The target was a C-type lysozyme inhibitor domain-containing protein from Rhodoplanes elegans.

Target sequence: MYITASAIVISLVVAAGAQEGQRLSCTGAMIEPTALAKTPQTIQVTVKSGNVSVDAGGKTTDARVVSNNTIQLKFEAGDLVGEYFHYTGQLFIIYPSGHLAQMTCSKK

Starting nanobody sequence: QVQLQESGGGLVQPGGSLRLSCAASGSDSDIIIMGWYRQPPGKQREWVATIVGESLTKYADSVKGRFAISRDNAKNTVYLQMNDLKPEDTAVYYCNAWSDDDASWGQGTQVTVSS

Predicted starting complex, target first:
Amino acid sequence: MYITASAIVISLVVAAGAQEGQRLSCTGAMIEPTALAKTPQTIQVTVKSGNVSVDAGGKTTDARVVSNNTIQLKFEAGDLVGEYFHYTGQLFIIYPSGHLAQMTCSKK
Amino acid sequence: QVQLQESGGGLVQPGGSLRLSCAASGSDSDIIIMGWYRQPPGKQREWVATIVGESLTKYADSVKGRFAISRDNAKNTVYLQMNDLKPEDTAVYYCNAWSDDDASWGQGTQVTVSS
């Protein structure tokens, strides 16, 4: 006797975090590596299958999703690392130069 | 108002190690962005490492693989583990934190690497 456990793949295990196609419209500032000055900045972030597209100043960087859960969306490219916090709506990106984007985002 | 106090600097031989600590006080708010900077003799202050939250980290190329930034999960203390120290690492090391629109700086701790 065998159970046809049709693997009820309860992939209902919560798809927690940012959804496919999610767009984040972000405003804030870029902090200089010296930490003495900051400049206004806008960034657009789009979530794509396992990746994130970061558009800043007309430049687009594709980054790999490292973690996507109810707390944060973390992503990296070889050149940068980033984290978006769902609860606060804050986005942080650290560039290899030491520039740091500190942003507040709204979901679109 | 956030206050930062560095400790752990000193005189060390090339190839040696030091661990710097930076304790933040004076705020109930969580401090999300903390970092380390250094000012070598006669040079401008330069970025060393940044930590955002508990695990988002980045390093200047000159220290990558030798330095590690970390943070006490209990609260607002950041560390800089410095290994394989070289004479060019000689500098005053400053802890930094961003709270809203304000940057806070410690007073600095001297690291001297000399034979």

All structures and binding outcomes described here were predicted by computation, and none was measured in an assay.

## Step 1: All three CDRs

The nanobody edits Ile32→Gln + Val52→Ala + Ser99→Thr ranked worse than the starting design and were dropped. In CDR1, Gln32 lay against the target's Phe92, as isoleucine had. In CDR2, Val52 had touched both Phe92 and Ile94 on a target strand, whereas the smaller alanine reached only Phe92. Position 99 in CDR3 made no lasting contact either way. Reduced hydrophobic packing may explain the result, although no edit was tested alone.

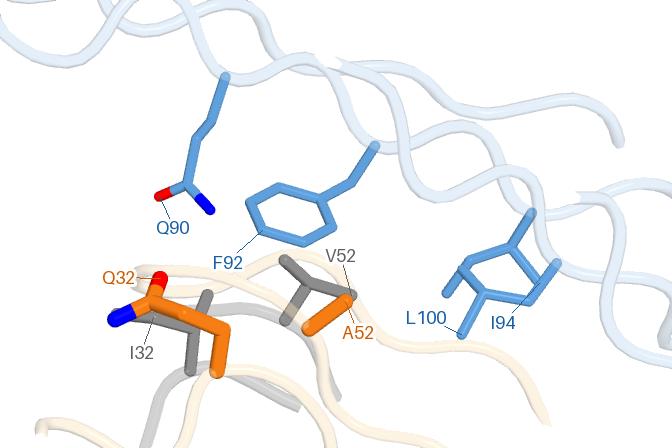
Val52→Ala and Ile32→Gln, with old side chains in gray, new ones in orange, and target residues including Phe92 and Ile94 in blue. Dashes in these pictures mark polar contacts in a single prediction; the text goes by what most predictions agree on, which may be fewer bonds.

## Step 2: Position 50

Thr50→Asn, in CDR2, was predicted to be helpful and was carried forward. Threonine had rested on the target's Ile94, while asparagine met Leu100 instead. Elsewhere, the binder's Tyr37 lost its hydrogen bond to the backbone of target Pro33, and binder Lys58 left target Val81. The slightly longer amide may fit this spot better, but the contacts do not clearly explain the gain.

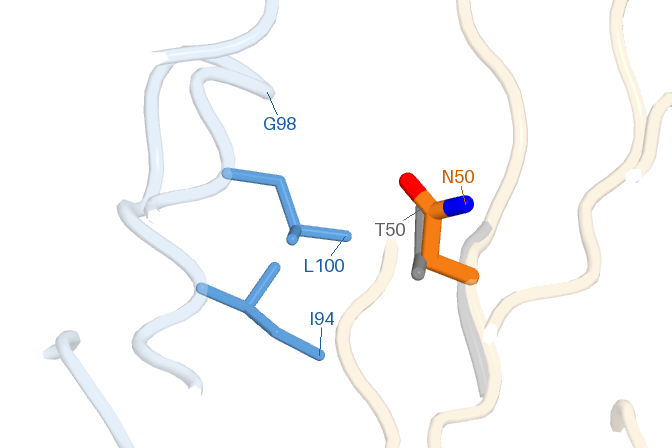
Thr50→Asn beside the target's Ile94, Gly98 and Leu100.

## Step 3: Nonpolar exchanges

Ile33→Val + Leu56→Met + Ala103→Pro ranked far worse than the best design so far. Shortening CDR1 residue 33 removed its contact with the target's Gln102. In CDR2, Leu56 had covered a patch of target strands, and methionine kept Lys74, Val81 and Glu83 there but gave up Gly82 and Ile94. In CDR3, Pro103 traded a glancing contact with target Ala35 for packing against Leu36. The side chains stayed nonpolar, which suggests that shape mattered too.

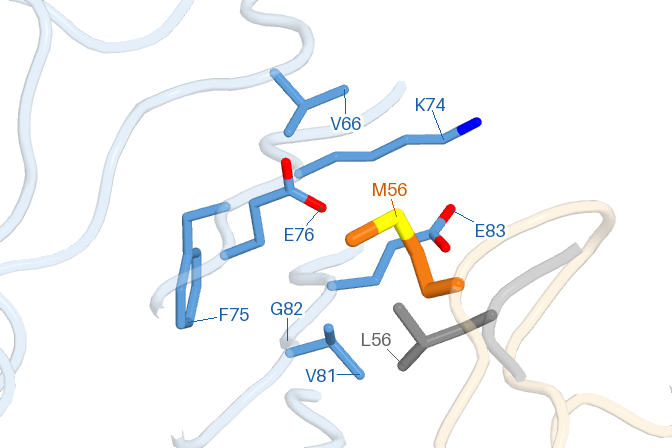
Leu56→Met among target residues including Lys74, Val81, Gly82 and Glu83.

## Step 4: Arginines in CDR2

Asn50→Arg + Leu56→Arg + Thr57→Ala was predicted to be very harmful. Arg50 added a hydrogen bond to the backbone of the target's Gly98. Arg56 formed a salt bridge with target Glu83 and hydrogen bonds to nearby backbone, but left Ile94 and sat close to the like charge of Lys74. Ala57 lost threonine's light contacts. The binder shifted, and its Ser55 no longer bonded to target Lys74. The new polar contacts apparently could not repay the cost of accommodating long, charged side chains.

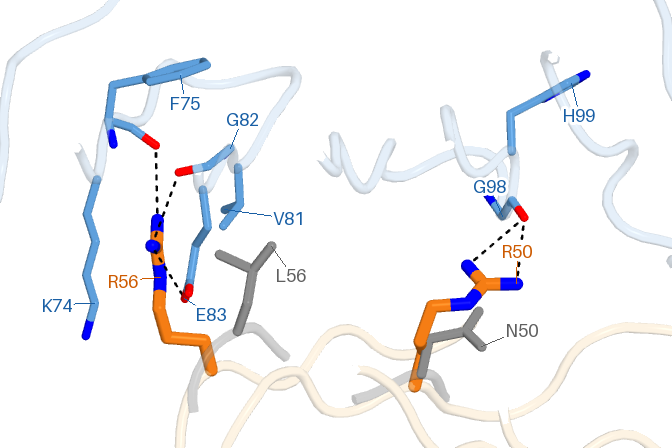
Leu56→Arg and Asn50→Arg with the target's Lys74, Glu83 and Gly98.

## Step 5: Rearranged acids

With Asn50→Asp + Asp100→Glu + Asp101→Ser, the design ranked far worse. No reliable binding pose emerged, so only the earlier contacts offer clues. The edits put a charge where Asn50 had met the target's nonpolar Leu100, and removed the CDR3 carboxylate at 101 that had paired with target Lys38. Either could have contributed.

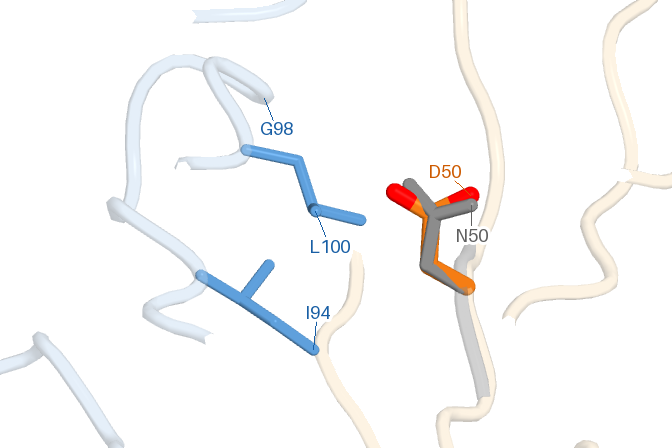
Asn50→Asp, laid onto the earlier design's pose, near the target's Ile94, Gly98 and Leu100.

## Step 6: Similar side chains

Ile33→Leu + Asp100→Glu + Asp101→Glu also ranked far worse, and the binder could not be placed with confidence. Ile33 had fitted against the target's Phe92, Leu100 and Gln102, while binder Asp101 had formed the salt bridge to target Lys38. Every charge was preserved, so altered branching or reach was a plausible cause.

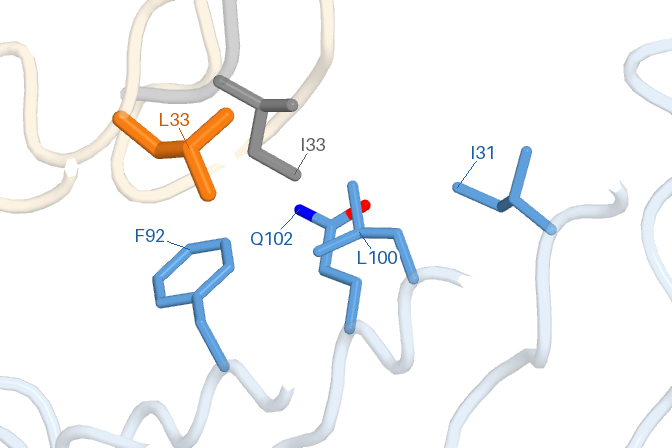
Ile33→Leu with the target's Ile31, Phe92, Leu100 and Gln102.

## Step 7: Positions 56, 100 and 101

Leu56→Gln + Asp100→Val + Asp101→Tyr was predicted to be strongly harmful. The modelled complex was too uncertain to read contacts from. A polar amide replaced the leucine that had covered the target's Val81 and Ile94, and CDR3 lost its acids near target Lys38. The effects of these changes could not be separated.

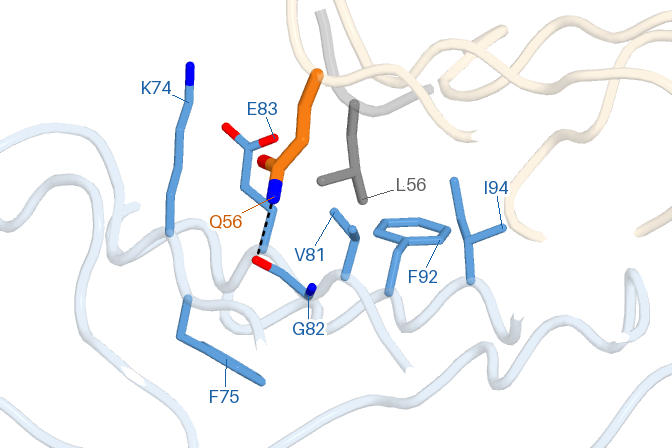
Leu56→Gln with target residues including Val81, Glu83 and Ile94.

## Step 8: Aromatics in CDR2

Leu56→Phe + Thr57→Tyr + Asp101→Asn ranked far worse than the best design so far. Phe56 reached the target's Val66 and Phe75 but abandoned Gly82, Glu83 and Ile94. The binder's Tyr57 found no steady partner, and its neutral Asn101 only grazed target Lys38, with the salt bridge gone. The whole binder moved, perhaps because a rigid ring could not occupy leucine's space.

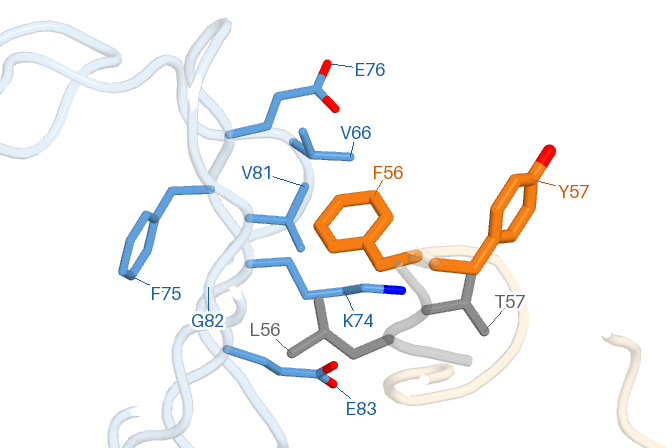
Leu56→Phe and Thr57→Tyr near the target's Val66, Lys74, Phe75 and Val81.

## Step 9: Position 53

The single CDR2 edit Gly53→Met was predicted to be very harmful. Glycine had made no stable contact, and methionine gained one with the target's Phe85. However, the binder's Ile33, Asn50 and Val52 lost their respective contacts with target Gln102, Leu100 and Ile94. Glycine's small size or backbone freedom probably allowed the surrounding residues to settle onto the strands.

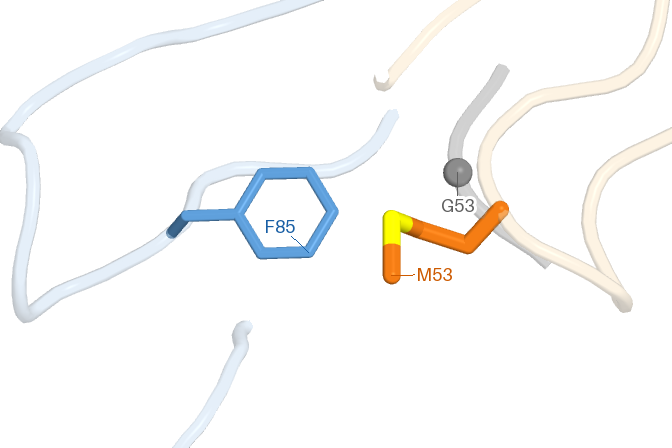
Gly53→Met beside the target's Phe85.

## Step 10: Charge from CDR3 to CDR2

The combination Ser55→Asp + Asp100→Asn + Asp101→Ser ranked far worse. Asp55 turned a hydrogen bond with the target's Lys74 into a salt bridge, but Ser101 lost the bridge to target Lys38, and Asn100 only brushed target Gln90. The binder's Ile33, Asn50 and Leu56 each lost some packing as well. The new ion pair seemingly did not offset losses spread across the interface.

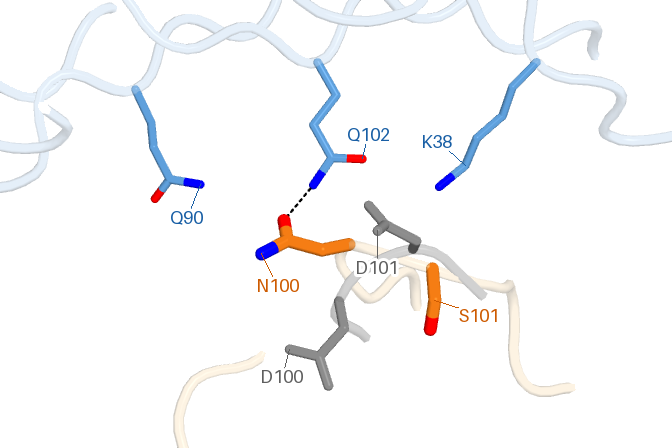
Asp100→Asn and Asp101→Ser with the target's Lys38, Gln90 and Gln102.

## Step 11: Positions 55, 58 and 100

Ser55→Thr + Lys58→Gly + Asp100→Arg ranked better, and the variant became the best design so far. Thr55 hydrogen-bonded to the target's Glu83 while holding Lys74 through a backbone hydrogen bond. Arg100 made a backbone hydrogen bond to target Lys38, which aspartate had scarcely touched.

Gly58 gave up lysine's contacts with target Asp79, Tyr95 and Pro96 and only skimmed Ile94, but the binder's Trp47 now packed against that isoleucine, and its Leu56 reached target Phe92. Removing the long lysine may have let these hydrophobic groups close in, though the gain belongs to the edits as a set.

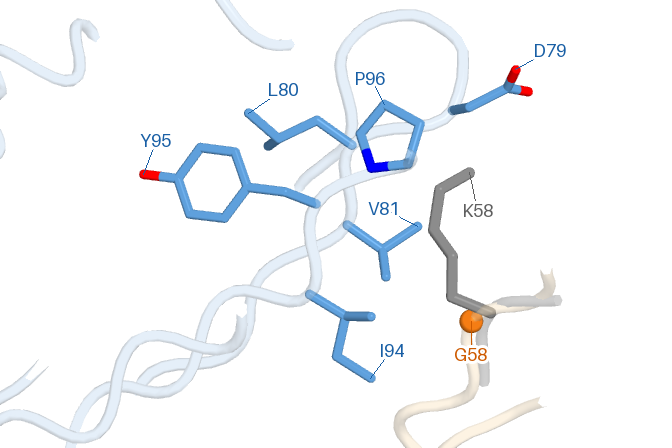
Lys58→Gly beside target residues including Asp79, Ile94, Tyr95 and Pro96.

## Step 12: Position 102

Asp102→Glu was predicted to be harmless, ranking about the same, and was not kept. Neither side chain made a persistent contact with the target, so lengthening this CDR3 acid presumably changed little at the interface.

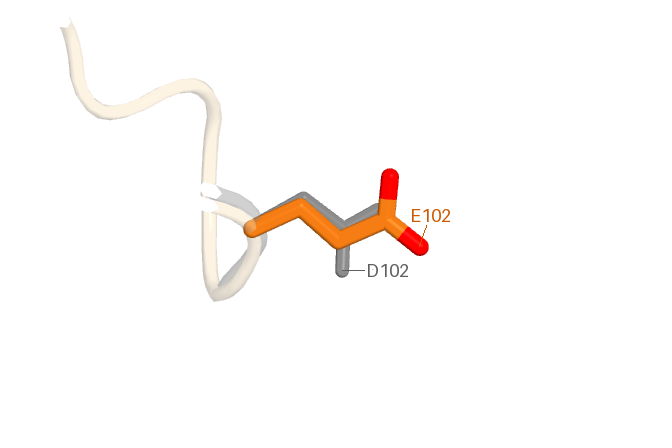
Asp102→Glu, with no target residue close enough to be drawn.

## Step 13: Positions 32, 52 and 99

Ile32→Gln + Val52→Ala + Ser99→Thr, the edits of step 1, ranked better this time and were carried forward. Ala52 again lost the target's Ile94 and kept Phe92. Now, however, Gln32 added a hydrogen bond to target Gln102, and Thr99 made a backbone hydrogen bond to the same residue. The gain came even though binder Ile33 left target Leu100 and binder Asp101 lost its salt bridge to target Lys38.

The same edits thus had opposite effects in two backgrounds. Besides the new hydrogen bonds, one possible reason is that the binder's Trp47 now helped cover target Ile94, making the valine dispensable.

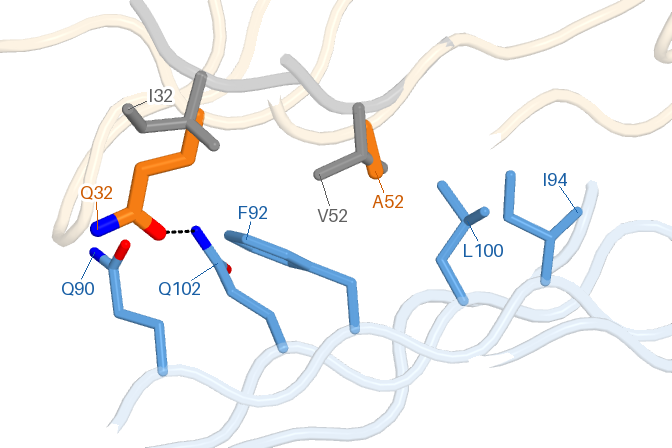
Val52→Ala and Ile32→Gln with the target's Phe92, Ile94 and Gln102.

## Step 14: Positions 33, 96 and 100

Ile33→Phe + Asn96→Leu + Arg100→Tyr ranked far worse than the best design so far and gave no dependable pose. The CDR3 residues Asn96 and Arg100 had by then touched the target only lightly, whereas Ile33 had sat against target Phe92 and Gln102. A phenyl ring may have crowded that site, but there were no reliable new contacts to confirm it.

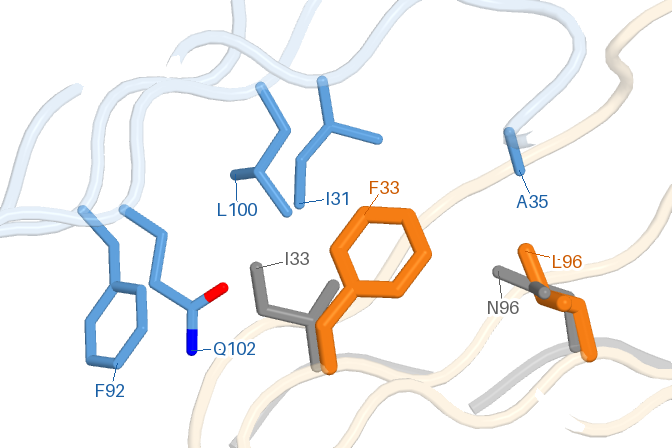
Ile33→Phe and Asn96→Leu with the target's Ala35, Phe92 and Gln102.

## Step 15: Basic residues in CDR2

Gly53→Lys + Thr55→Arg + Leu56→Lys was predicted to be severely harmful. The binder's placement became uncertain. The edits clustered positive charge near the target's Lys74, formerly the hydrogen-bond partner of binder Thr55, and removed both the compact Gly53 and the hydrophobic Leu56. Repulsion, crowding and lost packing were all possible causes.

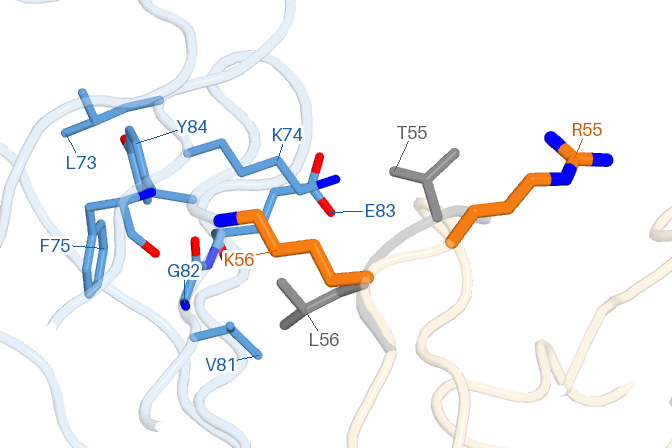
Leu56→Lys and Thr55→Arg, laid onto the earlier design's pose, near the target's Lys74, Val81 and Glu83.

## Step 16: Positions 55, 58 and 98

Thr55→Arg + Gly58→Phe + Trp98→Leu ranked far worse, again without a trustworthy complex. In CDR3, Trp98 had spanned the target's Ile31, Ala35 and Lys38, a surface that leucine would probably cover less fully. The other edits restored bulk at binder position 58 and introduced a positive charge near target Lys74, so the tryptophan's share remained unknown.

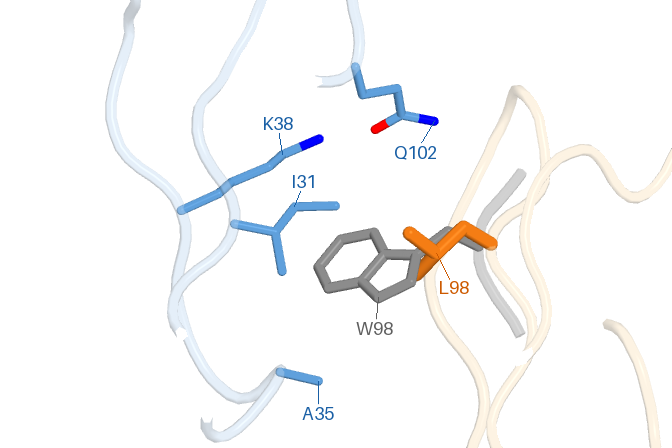
Trp98→Leu, laid onto the earlier design's pose, with the target's Ile31, Ala35 and Lys38.

## Step 17: Positions 33, 96 and 101

The edits Ile33→Leu + Asn96→Asp + Asp101→Tyr were predicted to be very harmful. No convincing binding arrangement was found. Leucine changed the branching next to the target's Phe92 and Gln102, while the binder's Asn96 and Asp101 had made only marginal contacts. Those earlier contacts do little to explain so large a decline.

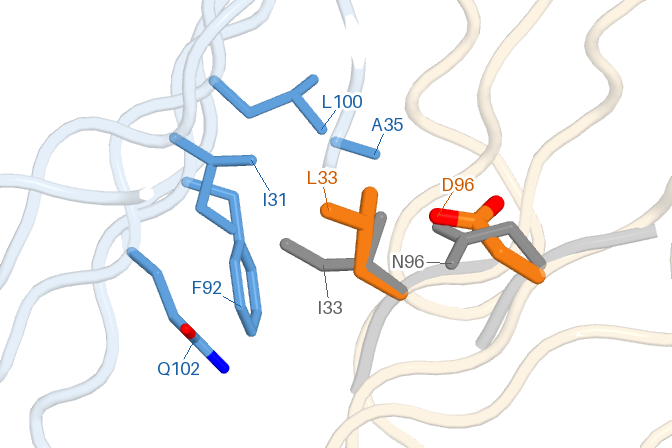
Ile33→Leu and Asn96→Asp with the target's Ala35, Phe92 and Gln102.

## Step 18: Positions 50, 56 and 101

Asn50→Phe + Leu56→Ile + Asp101→Glu ranked far worse. Phe50 touched the target's Ile94 as well as Leu100. Ile56 kept leucine's partners and added target Lys74, and Glu101, like aspartate, merely grazed target Lys38. In the binder's framework, however, Trp47 and Trp105 lost their respective contacts with target Ile94 and Leu36. The new ring may have displaced Trp47, but the contacts explain the result only in part.

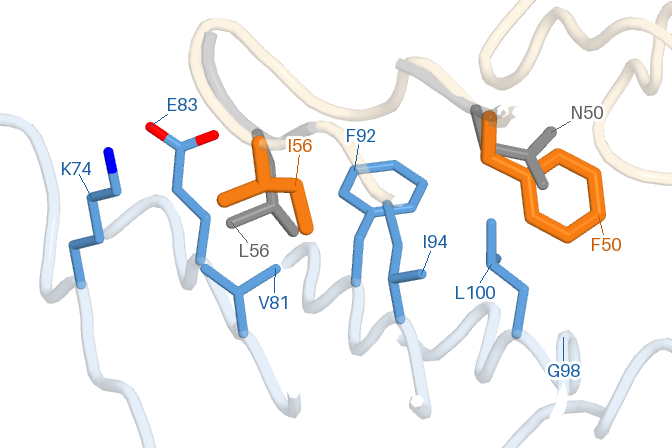
Leu56→Ile and Asn50→Phe among the target's Lys74, Val81, Ile94 and Leu100.

## What the predictions favor

The best design overall came from step 13 and ranked far better than the start. It carried Ile32→Gln + Thr50→Asn + Val52→Ala + Ser55→Thr + Lys58→Gly + Ser99→Thr + Asp100→Arg, and its interface was predicted with confidence.

Final sequence: QVQLQESGGGLVQPGGSLRLSCAASGSDSDIQIMGWYRQPPGKQREWVANIAGETLTGYADSVKGRFAISRDNAKNTVYLQMNDLKPEDTAVYYCNAWTRDDASWGQGTQVTVSS

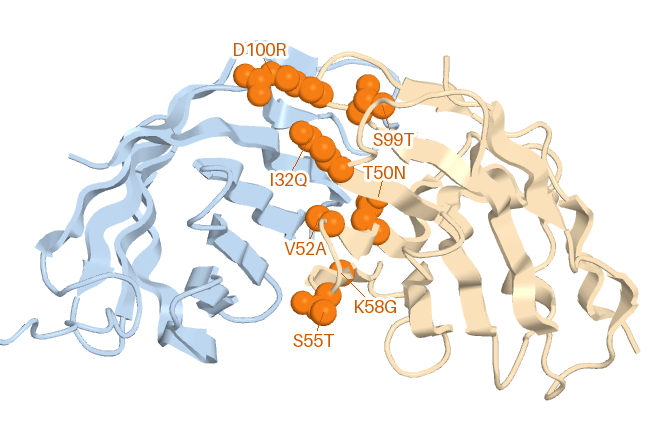
The final complex, with the target in pale blue, the binder in pale orange and the side chains that differ from the start as orange spheres.

The predictions favor closely fitted nonpolar cover of the target strands bearing Val81, Phe92 and Ile94. On the binder, this means isoleucine at 33, tryptophan at 47 and leucine at 56, with asparagine at 50 against target Leu100 and glycine at 53. Small residues at 52 and 58 are favored in combination with their accompanying edits. The binder's aromatic Tyr37, Trp98 and Trp105 cover the target loop around Ala35.

Around this packing, the predictions favor neutral hydrogen-bonding groups: binder Gln32 and the backbone at 99 for target Gln102, and binder Thr55 for target Lys74. The framework's Lys64 adds a modelled salt bridge to target Asp79.

The predictions disfavor bulk at binder position 53 and, on the evidence of combined edits, charged or aromatic residues at 50 and added positive charge near target Lys74. Every variant that replaced the binder's Ile33, Leu56 or Asp101 ranked far worse, even with a similar side chain. These residues are best retained, although none was changed alone and Asp101 ended without its salt bridge. New contacts that come at the expense of the existing fit are generally not expected to strengthen binding.